The target is peptide deformylase from Rhodobacterales.

Target sequence: MIRPILQHPDPLLRRICDRVPEISDEIKALASDMLETMYDAPGRGLAAPQVGELIRLFVIDTTWKEGAATPIVFVNPQIIATAPEQQTNAEACLSISDQSLDIARPSWVDVVWTDLNGTEKHDRFDGFAAACICHENDHLNGKLILDYEVAA

Starting minibinder: MNIDDLSDEEILAEMKEAIDAAYEFIFEEAKKRPDNDELLELLFMAFAARGQTKYIVEGREKFKNKI

In silico complex, binder last:
């Protein structure tokens, strides 16, 4: 099922999301709906608060617009280390109309998460995948690309 | 219908319609079987493929930078 994507300045986008206690059928159905919604939009990432679910869950696919699809579902993700080096990418958000911003992100991130099978995962992501993960993780903490200032 | 008489735009529209109909069947049947992890993974790939079809038809530059 495609779900409505909440638009800034919806206050739900500013909420701190709760941990997912278990991988239930409802969590699998939500992840499925979020992937369907992300691909239809079209996007490379979608976080649960963007569809009104205030839980620590996001999905990404950073390859499907140019090649083979690689969907990943992150349940209870935590970024546990980041590169000291930065990369800058043009980022847009499915919850923010007609705006693209150049955002600096770590060049890599180390992430721990649970997959939909309940398996604990640990991996390093780099390049645009690292930027995408940072973007979606910010949503779980009520943070948007609009919060990044160009110059102080 | 003679597909040799269709413009490029017309043939792309016909291809999109055929792909959407096929995916609608896949999606309906996969939703009935939520306990099968392999079928769930194939469902995700089918969503991606439908998204790619729409992305080609609606133009890549319009959506290039969305996350």
């Amino acid at each position: 099922m495609i779900r409505p994507i909440l638009q800034h300045p919806d206050p739900l986008l500013r909420r701190i999301c709760d941990r997912v206690p278990e991988i239930s059928d409802e969590i699998k159905a939500l992840a499925s709906d979020m992937l369907e919604t992300m691909y239809d939009a079209p996007g490379r990432g979608l976080a649960a608060p963007q569809v009104g679910e205030l839980i620590r869950l996001f999905v990404i696919d950073t390859t499907w617009k140019e090649g083979a699809a690689t969907p990943i579902v992150f349940v209870n993700p935590q970024i546990i280390a980041t590169a000291p080096e930065q990369q800058t990418n043009a980022e847009a958000c499915l919850s923010i109309s007609d705006q693209s911003l150049d955002i600096a992100r770590p060049s890599w991130v180390d992430v721990v998460w649970t997959d939909l099978n309940g398996t604990e995962k640990h991996d390093r992501f780099d390049g645009f995948a690292a930027a995408c993960i940072c973007h979606e993780n910010d949503h779980l903490n009520g943070k948007l690309i609009l919060d990044y200032e160009v110059a102080a | 219908m003679n597909i040799d008489d269709l413009s490029d735009e017309e043939i792309l529209a016909e291809m999109k319609e055929a792909i959407d109909a096929a995916y609608e069947f896949i999606f309906e049947e996969a939703k009935k079987r939520p306990d099968n992890d392999e079928l769930l993974e194939l469902l995700f790939m089918a969503f991606a493929a439908r998204g790619q079809t729409k992305y080609i038809v609606e133009g890549r530059e319009k959506f290039k930078n969305k996350i």

All structures and changes in binding described here are computed predictions, not measurements.

## Variant 1: Both helices

The binder receives Met15Asp, Tyr23Phe and Ile26Val in its first helix, and Phe47Ala in its second. Of the old residues, only Phe47 steadily touches the target, at Glu36 and Tyr39.

The set is predicted to be beneficial and becomes the incumbent, the design to build on and beat. Ala47 keeps both contacts, Phe23 reaches target Glu36, and binder Leu40 and Phe44 pick up target Lys28 and Val73, respectively. Less bulk at 47 may let the helices settle closer, though no replacement can be credited alone.

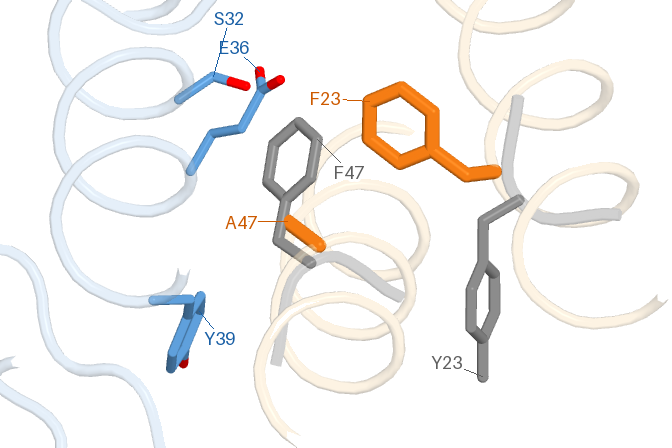
Phe47Ala and Tyr23Phe beside target Ser32, Glu36 and Tyr39, with old side chains gray, new ones orange and target residues blue. These views use one predicted model apiece and draw its polar contacts as dashes; the discussion ignores those that don't recur across predictions.

## Variant 2: Position 40

Leu40Lys replaces the second-helix leucine resting against target Lys28. The variant ranks far worse, and no reliable binding pose emerges. Trading a nonpolar contact for a positive charge beside another lysine is the likely problem.

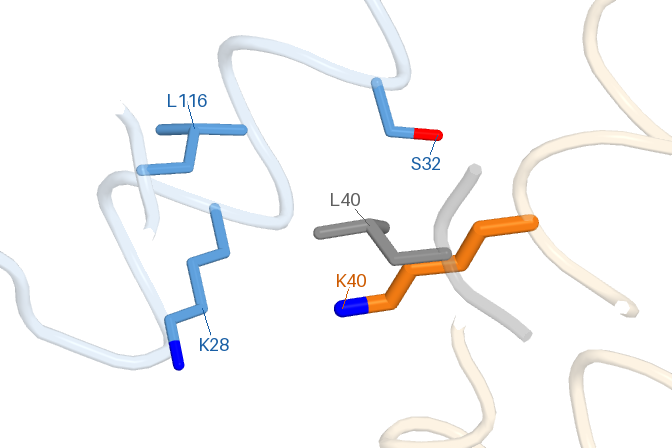
Leu40Lys with target Lys28, Ser32 and Leu116.

## Variant 3: Rearranging charges

Pro34Asp and Asp35Lys alter the loop between the helices, near target Asp25. Lys54His replaces a second-helix lysine that forms a salt bridge and a hydrogen bond with target Asp40.

Together they are predicted to be strongly deleterious. Lys35 meets target Asp25, but Asp34 has no steady partner and His54 only grazes target Asp40. Histidine, shorter and mostly uncharged, probably cannot do the lysine's job.

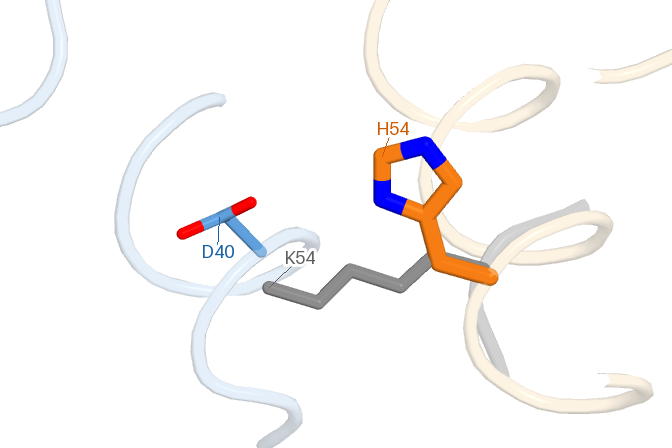
Lys54His beside target Asp40.

## Variant 4: Position 47

Ala47Glu puts an acid where alanine lies against target Glu36 and Tyr39. It probably ranks worse, so the incumbent stays. The pose shifts, and Glu47 hydrogen-bonds to target Ser32 while sitting close to target Glu36. Repulsion between the acids may outweigh the new bond.

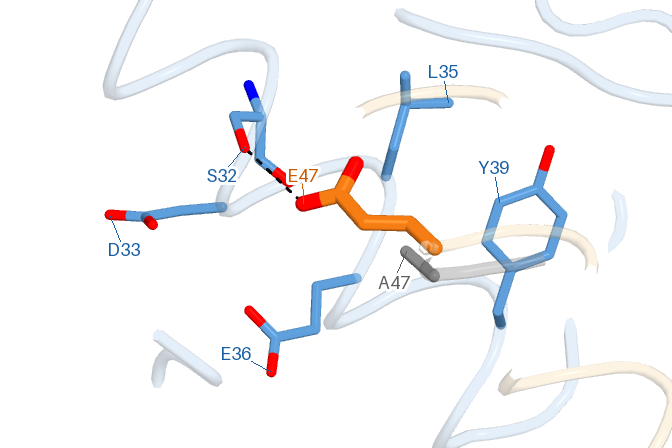
Ala47Glu among target Ser32, Glu36 and Tyr39.

## Variant 5: A loop proline

Asp35Pro removes a negative charge near target Asp25. The prediction is strongly deleterious, and the binder cannot be placed with confidence. A second proline directly after binder Pro34 may force the loop into an unsuitable shape.

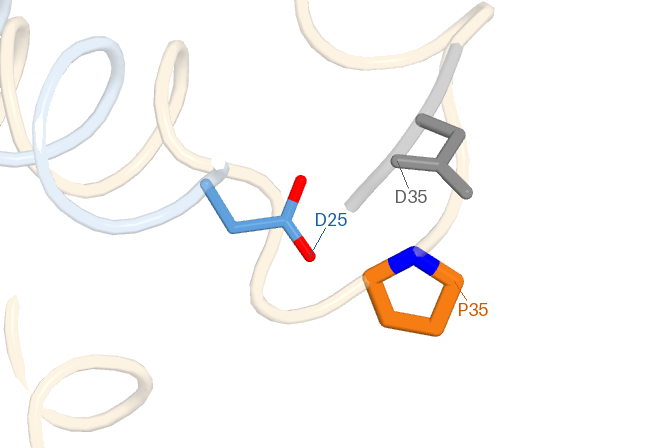
Asp35Pro, overlaid on the incumbent's pose, near target Asp25.

## Variant 6: Helix and tail

Gln52Asn shortens a second-helix residue that hydrogen-bonds to the backbone of target Trp64 and Gly67. In the binder's tail, Phe63His and Lys66Glu replace residues lying on target Pro42 and on Ala92 and Leu94, respectively.

The combination is predicted to be neutral and is not kept. Asn52 loses the bond to target Gly67, but the tail retains its backbone hydrogen bonds, which may explain its tolerance of new side chains.

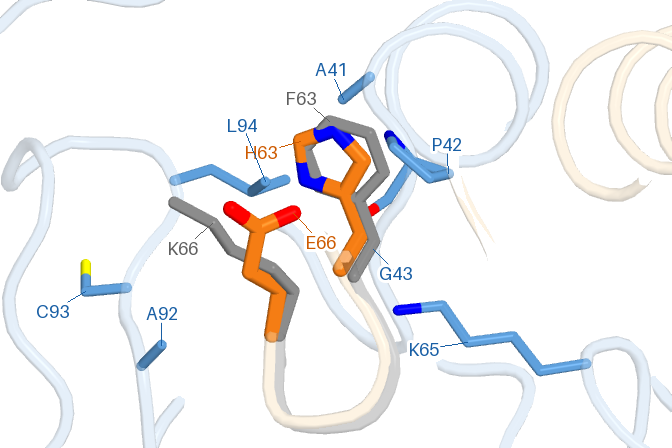
Lys66Glu and Phe63His with target Pro42, Lys65, Ala92 and Leu94.

## Variant 7: Rings and salt bridges

Phe23Trp and Phe63Leu change the rings touching target Glu36 and Pro42, while Asp37Thr and Lys54Arg change the salt-bridge partners of target Lys28 and Asp40.

This variant ranks worse. Thr37 turns to target Asn117, Arg54 keeps its salt bridge but not the bond to the target backbone, and position 63 loses its backbone bond to target Lys65. Several small losses may be adding up.

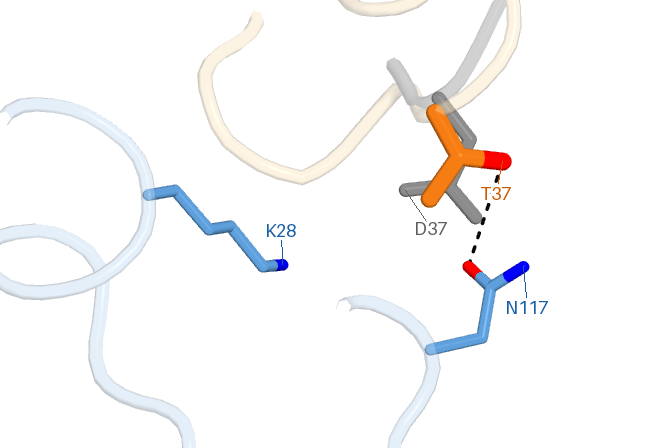
Asp37Thr with target Lys28 and Asn117.

## Variant 8: Two aromatics and an amide

Pro34Tyr replaces a residue grazing target Asp25, Ala47Phe restores the original ring by target Glu36 and Tyr39, and Lys66Gln alters the tail at target Ala92 and Leu94.

The set is predicted to be deleterious. Tyr34 reaches target Lys28 and Ala29, but binder Leu40 and Phe44 lose the contacts gained in variant 1. That fits the idea that bulk at 47 props the helix away, without proving it.

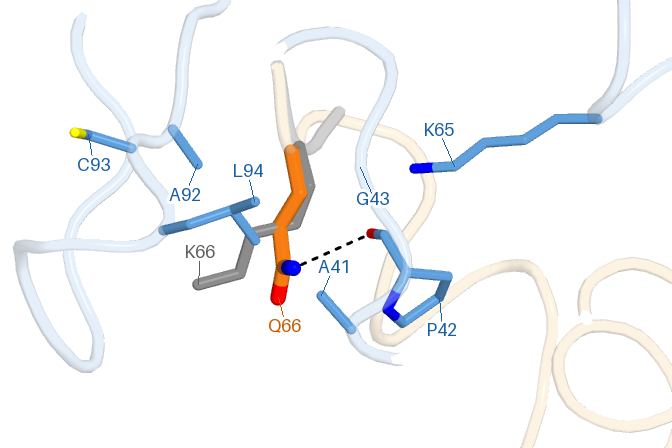
Lys66Gln among target Pro42, Lys65, Ala92 and Leu94.

## Variant 9: Along the binding face

Asp37Glu and Arg50His alter salt bridges to target Lys28 and Glu36. Tyr55Ala removes a ring touching target Pro42, Trp64 and Lys65, and Asn65His changes a tail residue whose backbone pairs with target Ala92.

The result ranks far worse and has no dependable pose. Losing the tyrosine's broad surface is one plausible cause among several.

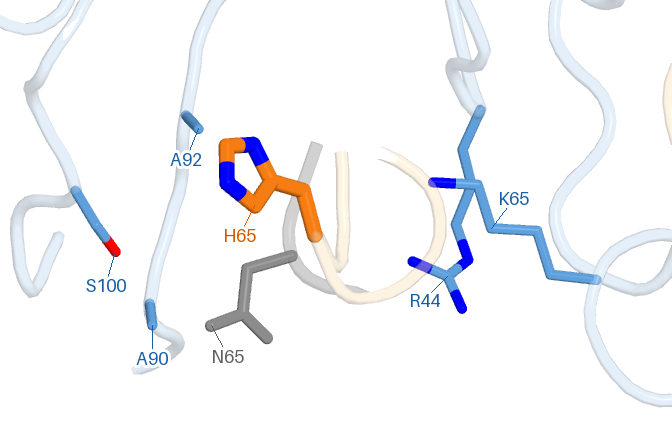
Asn65His with target Arg44, Ala90 and Ala92.

## Variant 10: Position 52

Gln52Phe exchanges the amide bonded to the backbone of target Trp64 and Gly67 for an aromatic ring. It ranks better and becomes the incumbent.

Phe52 lies against target Trp64, Lys65 and Gly67. Covering this loop with a flat nonpolar surface apparently gains more than the hydrogen bonds did, perhaps because water can supply those instead.

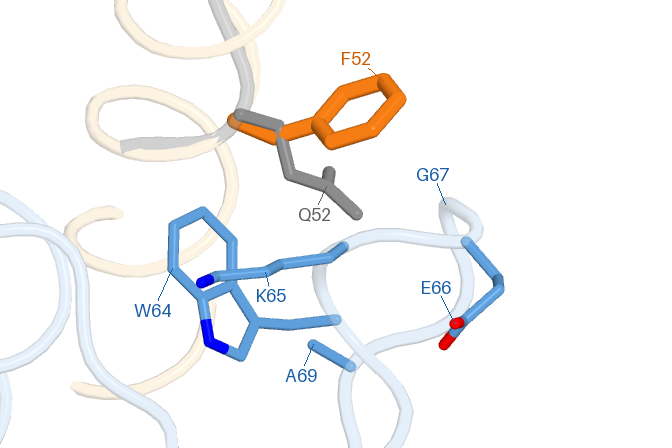
Gln52Phe against target Trp64, Lys65 and Gly67.

## Variant 11: Within the second helix

Leu43Ile changes a residue brushing target Ser32, Phe52Leu removes the ring on target Trp64, and Lys54Ser removes the charge paired with target Asp40.

These replacements are predicted to be strongly deleterious, leaving the pose uncertain. Serine cannot form the salt bridge and leucine offers no flat face, so either could contribute.

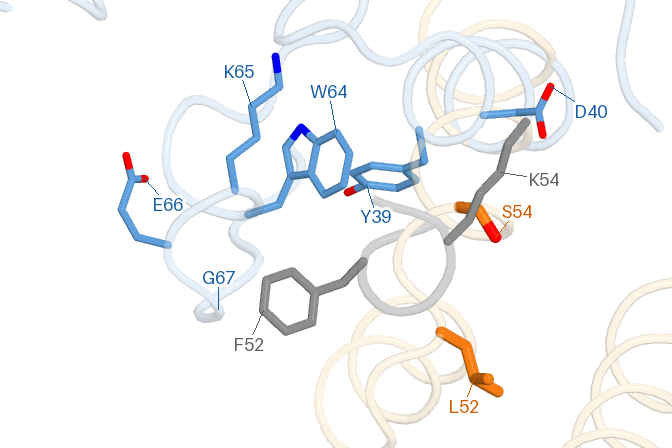
Phe52Leu and Lys54Ser, overlaid on the incumbent's pose, with target Asp40, Trp64 and Lys65.

## Variant 12: Positions 34, 37 and 55

Pro34Tyr and Asp37Asn replace the partners of target Asp25 and Lys28. Tyr55Leu changes the ring on target Pro42, Trp64 and Lys65.

Against the incumbent, this ranks far worse. Tyr34 finds no stable contact, Asn37 swaps the salt bridge for hydrogen bonds, and binder Lys54 loses its bond to the backbone of target Asp40. Leu55 keeps the tyrosine's neighbors but may fit them less snugly.

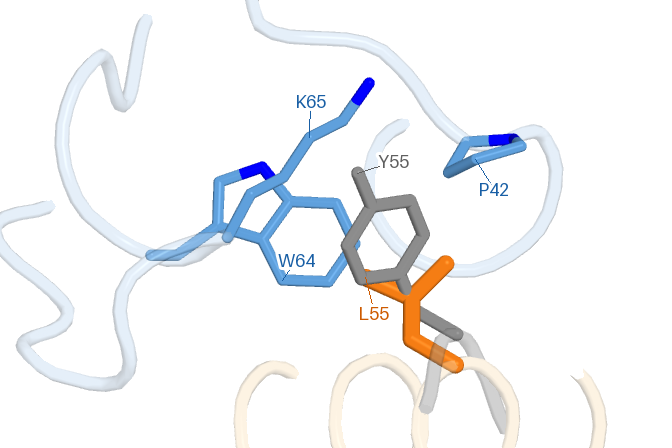
Tyr55Leu beside target Pro42, Trp64 and Lys65.

## Variant 13: Longer side chains

Phe23Tyr and Ala47Met enlarge residues touching target Glu36, Phe52Arg replaces the ring on target Trp64, and Thr53Tyr changes a position without steady contact.

The predicted effect is strongly deleterious. Tyr23 hydrogen-bonds to target Glu36 and Arg52 recovers the bonds glutamine once made, but binder Pro34 and Leu40 lose their packing. The added polar contacts seem not to repay the lost nonpolar ones.

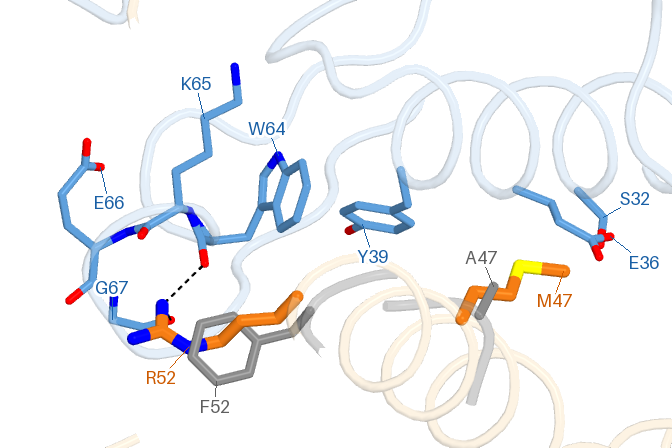
Phe52Arg and Ala47Met with target Glu36, Tyr39, Trp64 and Gly67.

## Variant 14: Three charged residues

Asp5Asn changes an N-terminal loop residue with no regular target partner. Asp37Ser and Arg50Lys replace residues salt-bridged to target Lys28 and Glu36.

The trio is predicted to be beneficial and is carried forward. Lys50 preserves its bridge, while Ser37 gives its own up and only skims target Asn117. The contacts do not explain the gain.

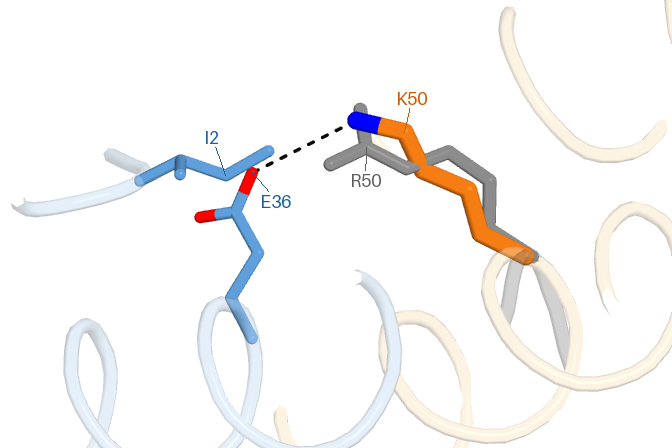
Arg50Lys with target Ile2 and Glu36.

## Variant 15: Large aromatics

Phe44Trp enlarges the second-helix ring seated among target Ser32, Leu35, Val73 and Leu116. Asn65Phe and Lys66Trp alter tail residues whose backbones pair with target Ala92 and Arg44.

The variant ranks about level with the incumbent, which stays. Trp44 adds a hydrogen bond to target Ser32 and reaches target Pro71, but both tail pairings and binder Lys50's salt bridge disappear. Gains and losses may cancel.

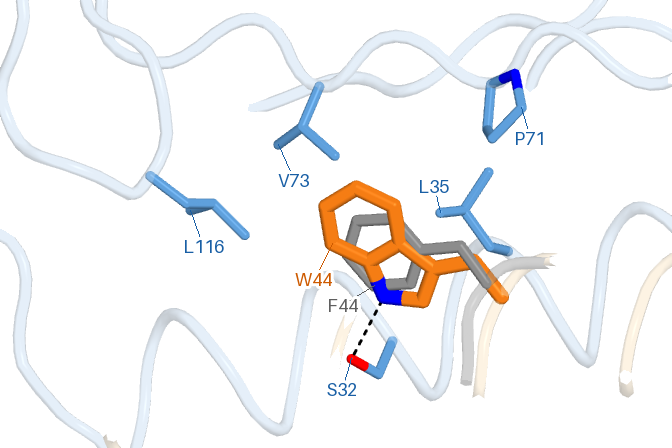
Phe44Trp among target Ser32, Leu35, Pro71, Val73 and Leu116.

## Variant 16: Position 27

Phe27Glu replaces a first-helix ring in marginal contact with target Met1 and Asp33. It is predicted to be neutral and is not adopted. Glu27 hydrogen-bonds to the backbone of target Met1, a gain perhaps offset by repulsion from target Asp33 and Glu36.

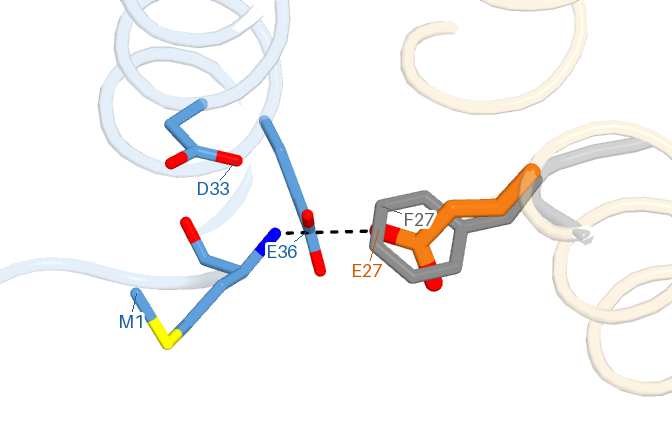
Phe27Glu near target Met1, Asp33 and Glu36.

## The resulting design

Variant 14 is the best overall and ranks far better than the start, with a confidently predicted interface. It carries Asp5Asn, Met15Asp, Tyr23Phe, Ile26Val, Asp37Ser, Phe47Ala, Arg50Lys and Gln52Phe.

Final sequence: MNIDNLSDEEILAEDKEAIDAAFEFVFEEAKKRPDNSELLELLFMAAAAKGFTKYIVEGREKFKNKI

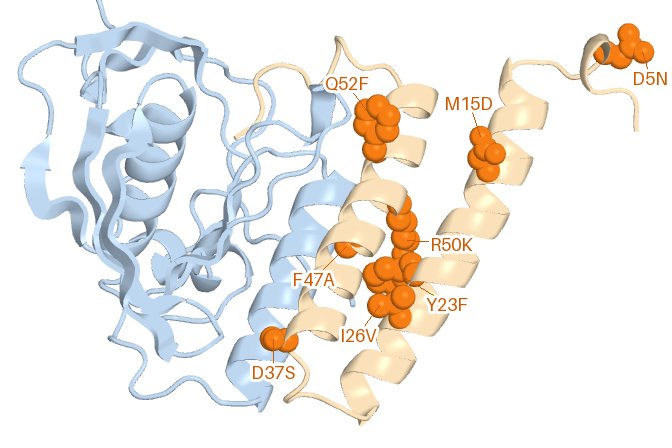
The final complex, with the target pale blue, the binder pale orange and side chains that differ from the start as orange spheres.

## What this target wants

The predictions favor a largely nonpolar face on the binder's second helix: Leu40 against target Lys28, an aromatic at 44 by target Leu35 and Leu116, Met45 on target Ala69 and Pro71, and alanines at 47 and 48 over target Tyr39. Rings at 52 and 55 cover the target's Trp64 loop, and Phe52 is the only improvement traced to a single replacement.

Around that face, they favor Phe23 and Lys50 at target Glu36, and Lys54 at target Asp40. The tail attaches largely through its backbone and tolerates some variation at 63 and 66, while its Ile67, never varied, nestles against target Phe128, Cys132 and His135.

In the binder, the predictions argue against lysine at 40, proline at 35 and probably glutamate at 47. Bulk at 47 and replacements of Pro34, Lys54 or Tyr55 also look risky, although that evidence comes from combined changes.